# Shaping a minibinder against a DUF465 protein

An aspartate stood out at this site, a negative charge on a helix beside a stretch of alanine, leucine, phenylalanine and methionine. It belonged to the target, a DUF465 domain-containing protein from Hyphomicrobiales. All structures and binding outcomes described here were computed, and none came from an assay.

Target sequence: MNTMRPGGRAPPERPGNRAGGPCQAFEGTRVADQEQAELRLQLARLRQEHMDFDLAINAMESTGCDRLAVQRMKKKKLAIKDRLQDIEDQVIPDLTA

Starting binder, 85 residues: DKAAEYARRKEEIEERFNLKEQIIKLSKLLLETIKDIPSKKNRKKMMKLYKKIKEEAKKAKDDEEKEKSARKYRIAIIIAIVLLQ

Here is the predicted structure of the unmutated complex.
Amino acid sequence: MNTMRPGGRAPPERPGNRAGGPCQAFEGTRVADQEQAELRLQLARLRQEHMDFDLAINAMESTGCDRLAVQRMKKKKLAIKDRLQDIEDQVIPDLTA
Amino acid sequence: DKAAEYARRKEEIEERFNLKEQIIKLSKLLLETIKDIPSKKNRKKMMKLYKKIKEEAKKAKDDEEKEKSARKYRIAIIIAIVLLQ
């Protein structure tokens, strides 16, 4: 009698002790981690772009630039913020899933 | 249209190249974008800004200073693209 539990335990929720089965679970976990990493990279890029637009608007306003050009820039900044919020909603914090 | 094309090229440069290459390519893109600005007054202002950024970029010695130069180029390109319209 080894330390293995009777058959009722072996496969229910942890197929980890089978050589073939863990590859599927490992591959699925790696895909989910990779997706989250890509979302966080995209989030960082959007945050940079949002800040760059903010600085560009401030520079244009301080030089007395065309108000229509400033308004177009503000509209693009709002679109970036909407995209930011969309991506933020998809990023999973460790404890809120 | 040209504004969308320049915006796409800027984004591609930011995604595909390391910091040293980004500075070189953003500098070229900024100059190209400025040349298409219809207002002569705005072109002159942006050329002054371009030259100032280029001189500062030549002096950048570490990654922190190079990152600041890349940011200035990015901001200038954003402004130039809006001035195309």

The binder faced the target mainly through helix 4, with helix 1 alongside. Each candidate was made from the baseline, the best design up to that point, and compared with it. All mutations were in the binder.

## 1. V to A at position 82

Changing V to A at position 82 gave a far better predicted binder. On helix 4, both residues rested against target A69 and M73 and made a backbone hydrogen bond to target R72. The partners did not change, so the smaller side chain may simply have fitted a tight space better. This candidate became the baseline.

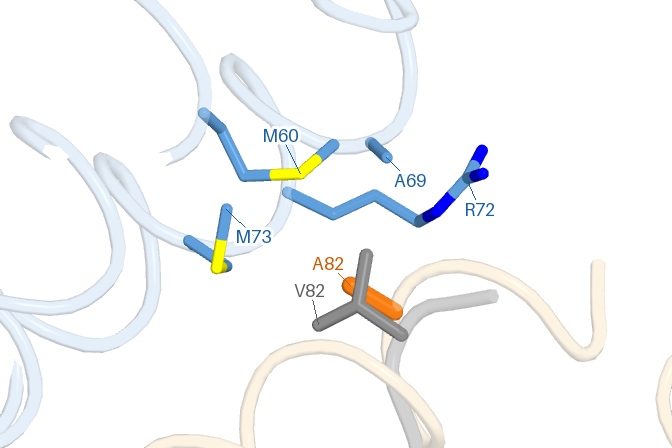
V to A at position 82, with the old side chain gray, the new one orange, and target M60, A69, R72 and M73 blue. Throughout, dashed lines are the polar contacts of just the one model drawn; a bond that most other predictions lack is treated as absent in the text.

## 2. Positions 11, 71, 79 and 83

Combining E to N at position 11, R to N at position 71, I to F at position 79 and L to K at position 83 gave a far poorer predicted binder. It could not be placed reliably. In the baseline, R71 formed a salt bridge with target D52, and I79 lay against target A56 and M60. Lost charge pairing, added bulk or a lysine near nonpolar surface could each have contributed.

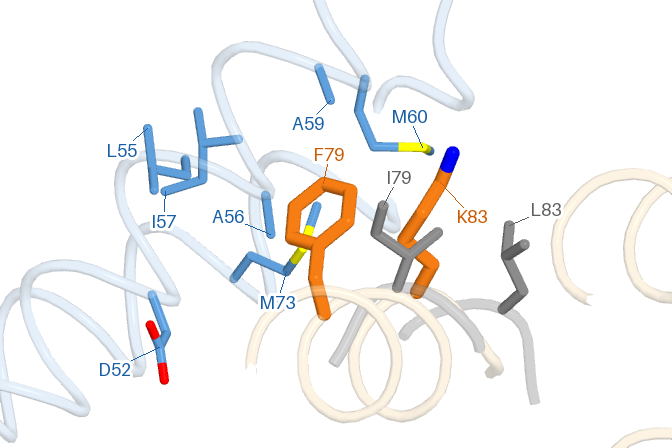
I to F at position 79 and L to K at position 83, overlaid on the baseline pose near target A56, A59 and M60.

## 3. I to W at position 79

With I to W at position 79, the modelled interface deteriorated sharply. Isoleucine had covered target A56 and M60, whereas tryptophan met A59, M60 and T63. Binder A82 also lost target A69. The large ring apparently could not settle over A56 and disturbed the next helical turn.

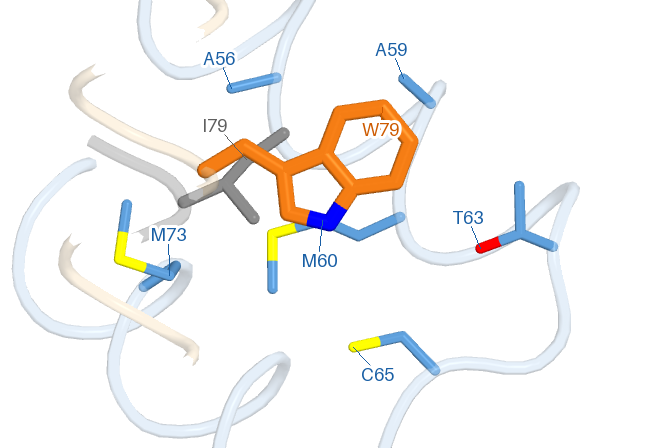
I to W at position 79, with target A56, A59, M60 and T63.

## 4. Positions 71, 74, 75 and 83

A candidate carrying R to H at position 71, R to P at position 74, I to M at position 75 and L to M at position 83 underperformed badly in silico. No dependable pose emerged. Both arginines had formed salt bridges with target D52, and proline tends to break helices. Either change was a plausible cause, but the mutations were not separated.

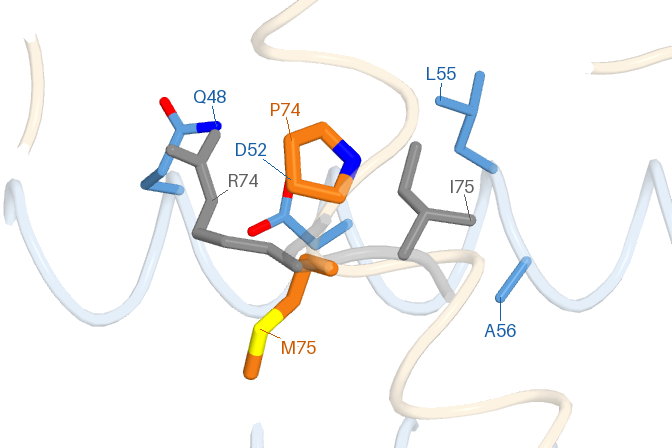
I to M at position 75 and R to P at position 74, with target Q48, D52, L55 and A56.

## 5. L to F at position 83

The mutation L to F at position 83 made a poorer predicted binder. Leucine, late in helix 4, had only grazed target M60, D66 and A69, while phenylalanine pressed against M60 and A69. Fuller contact brought no benefit, and the contacts alone did not explain the decline.

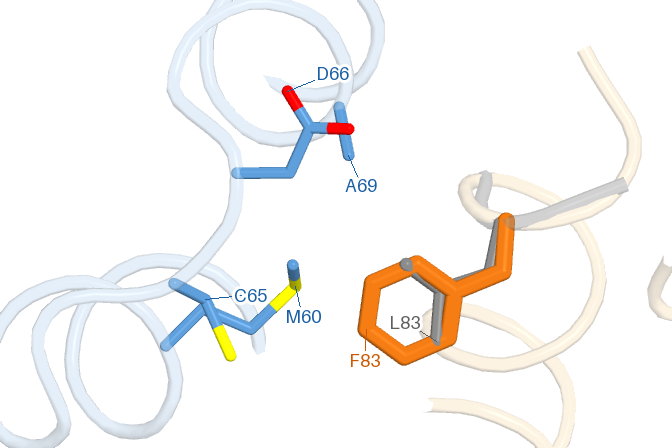
L to F at position 83, beside target M60, C65, D66 and A69.

## 6. I to V at position 75

The modelled interface improved with I to V at position 75. Valine kept isoleucine's contacts with target D52, L55 and A56. Both side chains are nonpolar and branched, but valine has one carbon fewer, which perhaps let helix 4 sit more comfortably. V75 joined A82 in the baseline.

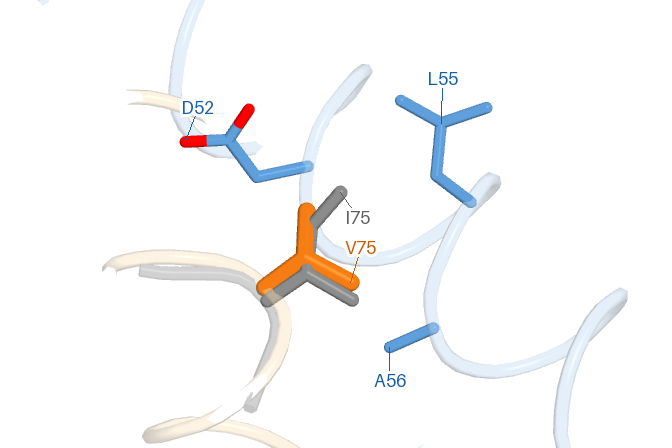
I to V at position 75, facing target D52, L55 and A56.

## 7. Positions 11, 15, 55 and 79

Together, E to Q at position 11, E to I at position 15, E to K at position 55 and I to M at position 79 outperformed the baseline in silico. On helix 1, Q11 removed a negative charge near target E49, and I15 kept the contact with target R45. Position 55, on helix 3, had no stable partner before or after. Flexible M79 retained target A56 and M60 and added A59. Reduced repulsion and broader packing may both have helped, although no mutation could be credited alone. All four were carried forward.

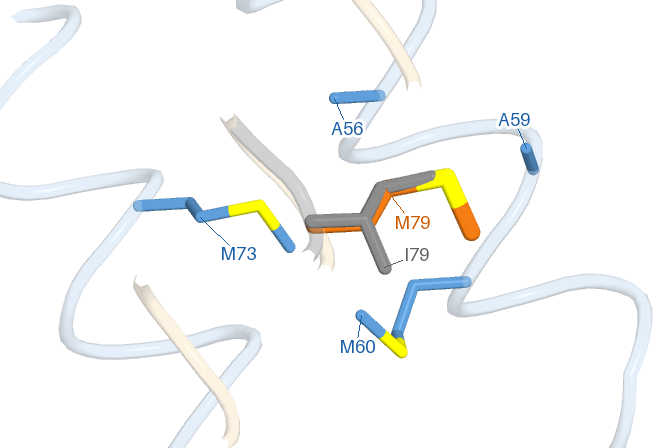
I to M at position 79, with target A56, A59, M60 and M73.

## 8. K to R at position 45

Predicted binding stayed about the same after K to R at position 45. This lysine on binder helix 3 had brushed target T63, and arginine found no lasting contact. Keeping the charge at such a peripheral position seemed to matter little, so the baseline stood.

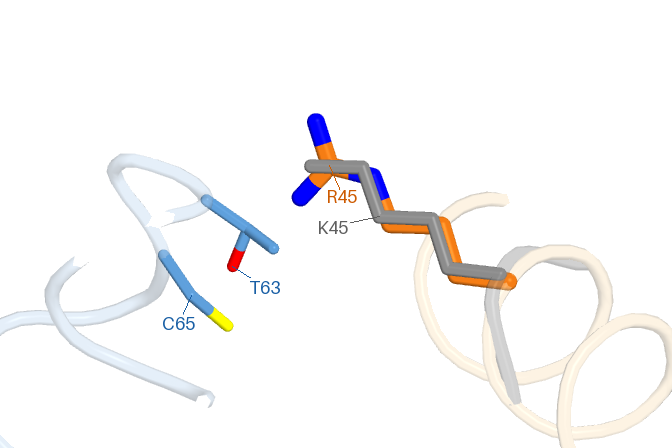
K to R at binder position 45, near target T63 and C65.

## 9. Q to M at position 85

The candidate with Q to M at position 85 roughly matched the baseline in silico and was not kept. Either side chain, at the binder's terminus, leaned on target R72, suggesting that this contact did not require glutamine's amide.

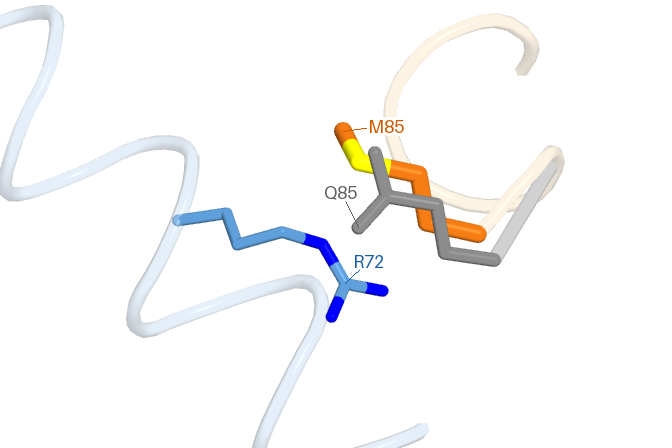
Q to M at position 85, next to target R72.

## 10. V to W at position 75

Changing V to W at position 75 produced a poorer predicted binder. Tryptophan kept target D52, L55 and A56 and reached A59. Elsewhere, binder K45 gained a hydrogen bond to the backbone of target T63, and binder A82 met target M60. However, M79 lost target A56, and A82 lost both target A69 and its hydrogen bond to R72. The bulk probably shifted helix 4 out of its favored position.

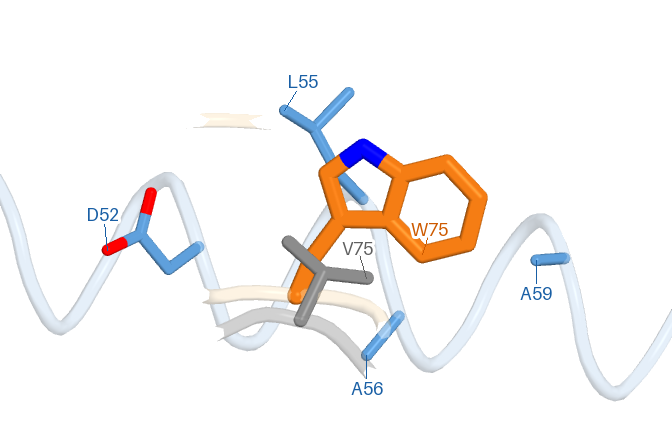
V to W at position 75, with target D52, L55, A56 and A59.

## 11. R to K at position 74

The modelled interface deteriorated with R to K at position 74. Arginine had lain against target Q48 and D52, forming a salt bridge with the latter. Lysine scarcely reached D52, and binder R71 lost target L55. Charge alone appeared insufficient, perhaps because arginine's longer reach and flat guanidinium group suited this carboxylate.

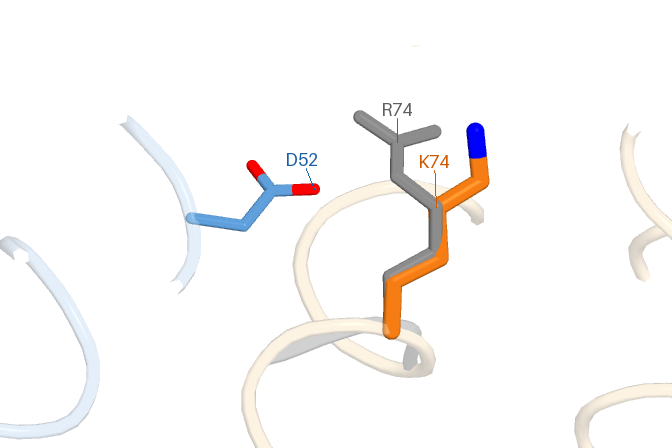
R to K at position 74 near target D52, with the old binder overlaid on the new pose.

## 12. Positions 15, 74, 78 and 85

With I to Y at position 15, R to Q at position 74, I to G at position 78 and Q to Y at position 85, the candidate was a far poorer predicted binder. Its placement was uncertain. Glutamine could not reproduce the salt bridge to target D52, and glycine removed a side chain that had spanned target D52, F53, A56 and M73. Both were likely liabilities, though their shares remained unknown.

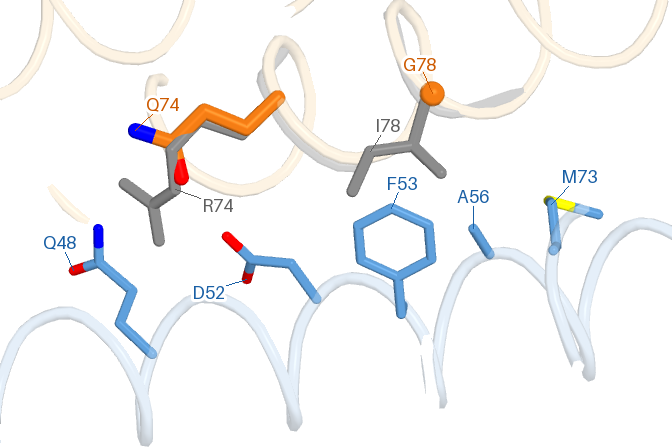
I to G at position 78 and R to Q at position 74, overlaid on the baseline pose with target Q48, D52, F53, A56 and M73.

## 13. Positions 15, 42, 82 and 85

The combination of I to D at position 15, N to K at position 42, A to V at position 82 and Q to E at position 85 underperformed in silico. Yet new salt bridges linked D15 to target R45, K42 to target D66, and E85 to target R72 and K76. V82 kept alanine's partners but reversed candidate 1, making it a reasonable suspect. Salt bridges at an interface's edge compete with water and may have offered little compensation.

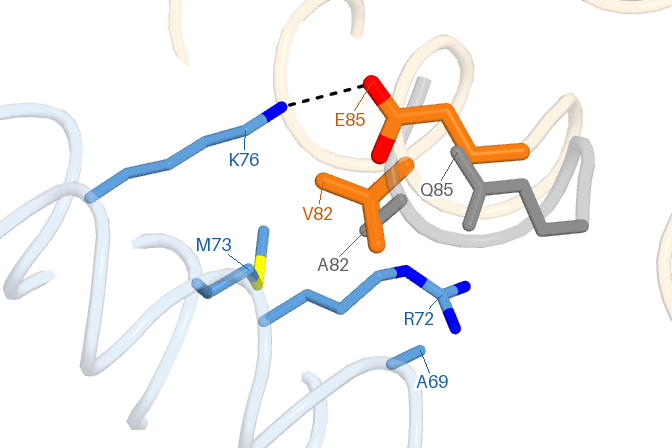
A to V at position 82 and Q to E at position 85, with target A69, R72, M73 and K76.

## 14. D to T at position 62

The mutation D to T at position 62 left predicted binding essentially unchanged and was not retained. Neither loop residue engaged the target steadily. Binder N42 gained a hydrogen bond to target D66 while Q85 slipped off target R72, with no evident net effect.

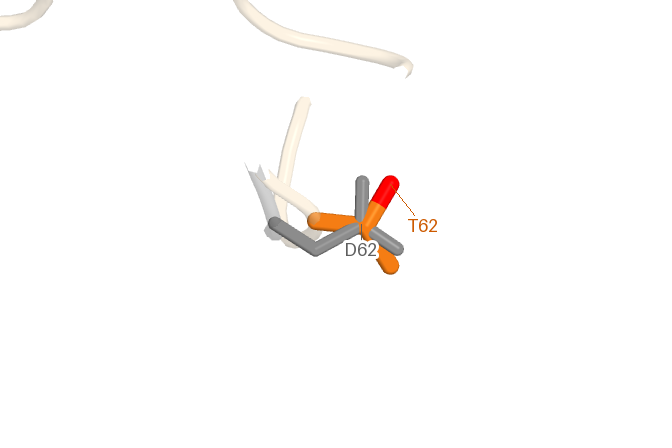
D to T at position 62, with no target residue near enough to draw.

## 15. A to W at position 82

Introducing A to W at position 82 gave a poorer predicted binder. Tryptophan touched target F53, R72, M73 and K76 but gave up A69 and the backbone hydrogen bond to R72. Binder I78 lost target M73, and Q85 lost target R72. The ring seemed to win its contacts at its neighbors' expense.

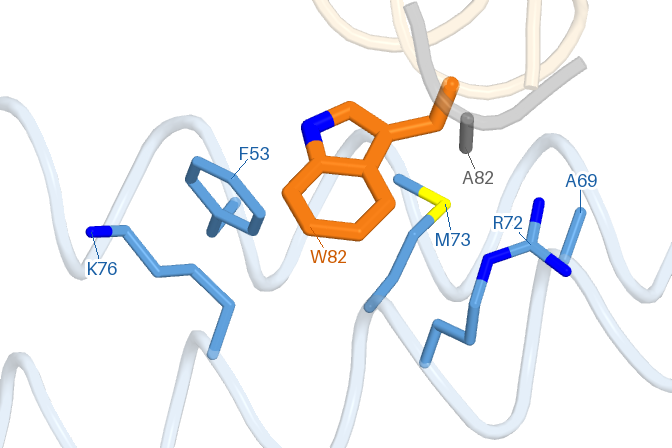
A to W at position 82, among target F53, A69, R72, M73 and K76.

## 16. I to W at position 78

After I to W at position 78, the modelled interface deteriorated greatly. Isoleucine had bridged target D52, F53, A56 and M73, whereas tryptophan met only E49 and F53. Binder A82 also traded target A69 for M60. The central space probably could not accommodate the ring.

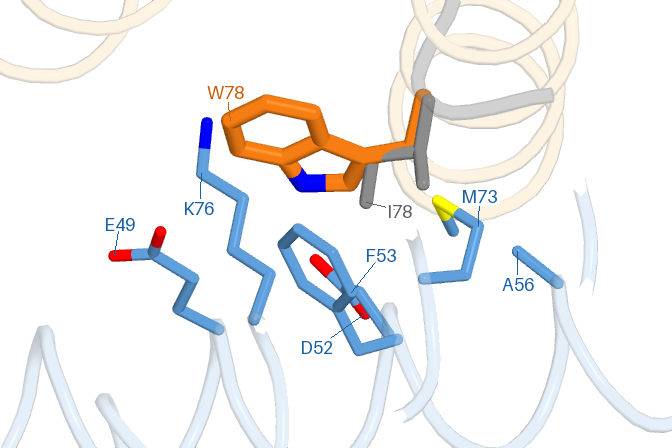
I to W at position 78, with target E49, D52, F53, A56 and M73.

## 17. R to M at position 71

Changing R to M at position 71 yielded a comparable predicted binder. Methionine preserved the contact with target L55 but lost the salt bridge to D52. That bridge appeared dispensable, possibly because binder R74 also paired with the aspartate. The baseline kept R71.

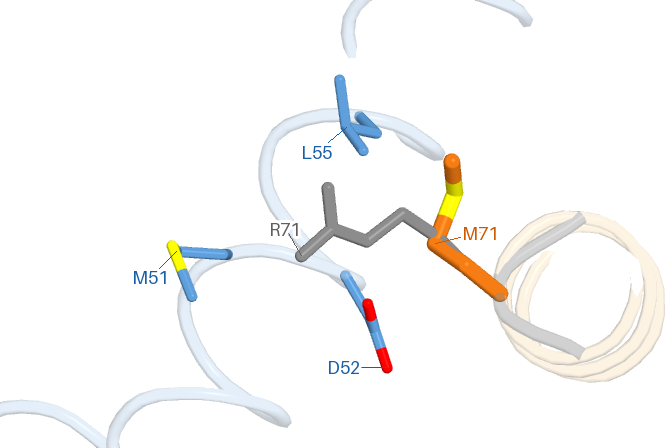
R to M at position 71, beside target M51, D52 and L55.

## 18. V to H at position 75

The candidate with V to H at position 75 underperformed severely in silico. It had no trustworthy pose to compare with valine's fit against target D52, L55 and A56. Since the larger tryptophan had been less damaging, histidine's polarity may have mattered as well as its size.

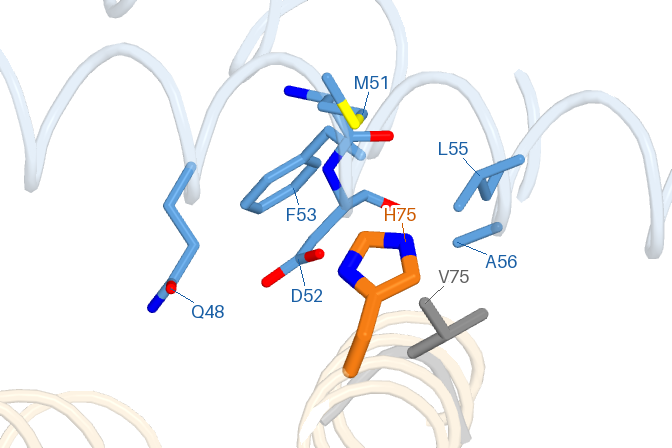
V to H at position 75, overlaid on the baseline pose near target D52, L55 and A56.

## 19. Q to S at position 11

With Q to S at position 11, performance in silico held about level, and the baseline stayed. Glutamine had skimmed target E49, while serine made no persistent contact. Binder Q85 also lost target R72. Neither contact seemed to contribute much.

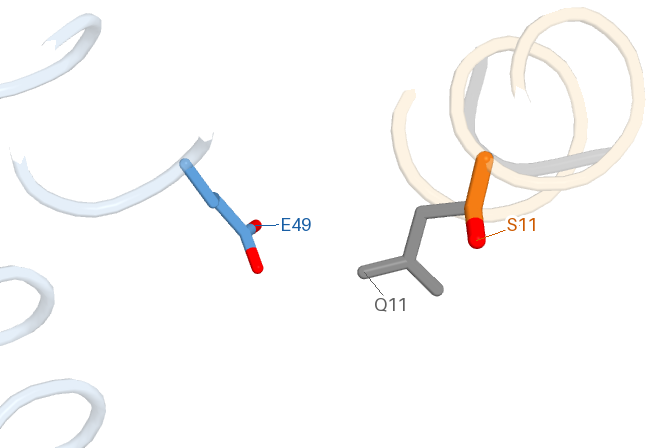
Q to S at position 11, near target E49.

## What the target wanted

Candidate 7 was the best overall and a far better predicted binder than the start. It carried A82 and V75 from earlier candidates, together with Q11, I15, K55 and M79.

Final binder: DKAAEYARRKQEIEIRFNLKEQIIKLSKLLLETIKDIPSKKNRKKMMKLYKKIKKEAKKAKDDEEKEKSARKYRVAIIMAIALLQ

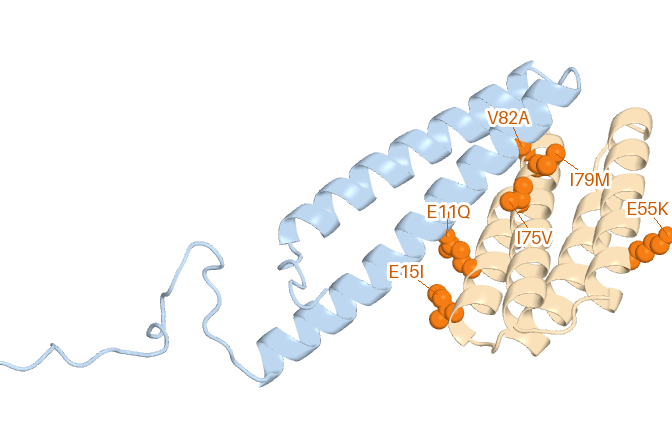
The final complex, with the target pale blue, the binder pale orange and side chains that differ from the start as orange spheres.

The predictions favored a helix 4 with modestly sized nonpolar side chains. Valine at position 75 faced target L55 and A56, isoleucine at 78 spanned target F53 and M73, and alanine at 82 sat against target A69 and M73 while its backbone bonded to R72. Flexible methionine at 79 fitted over target A56, A59 and M60, although its benefit was never isolated. Target D52 was better served by arginine than lysine at binder position 74, whereas position 71 did not need its charge. Binder positions 11, 45, 62 and 85 tolerated the single mutations tried.

The predictions disfavored tryptophan at 75, 78, 79 or 82, histidine at 75 and phenylalanine at 83. They favored preserving the close fit of helix 4 and its R74 salt bridge over adding bulk or collecting extra contacts around the edge.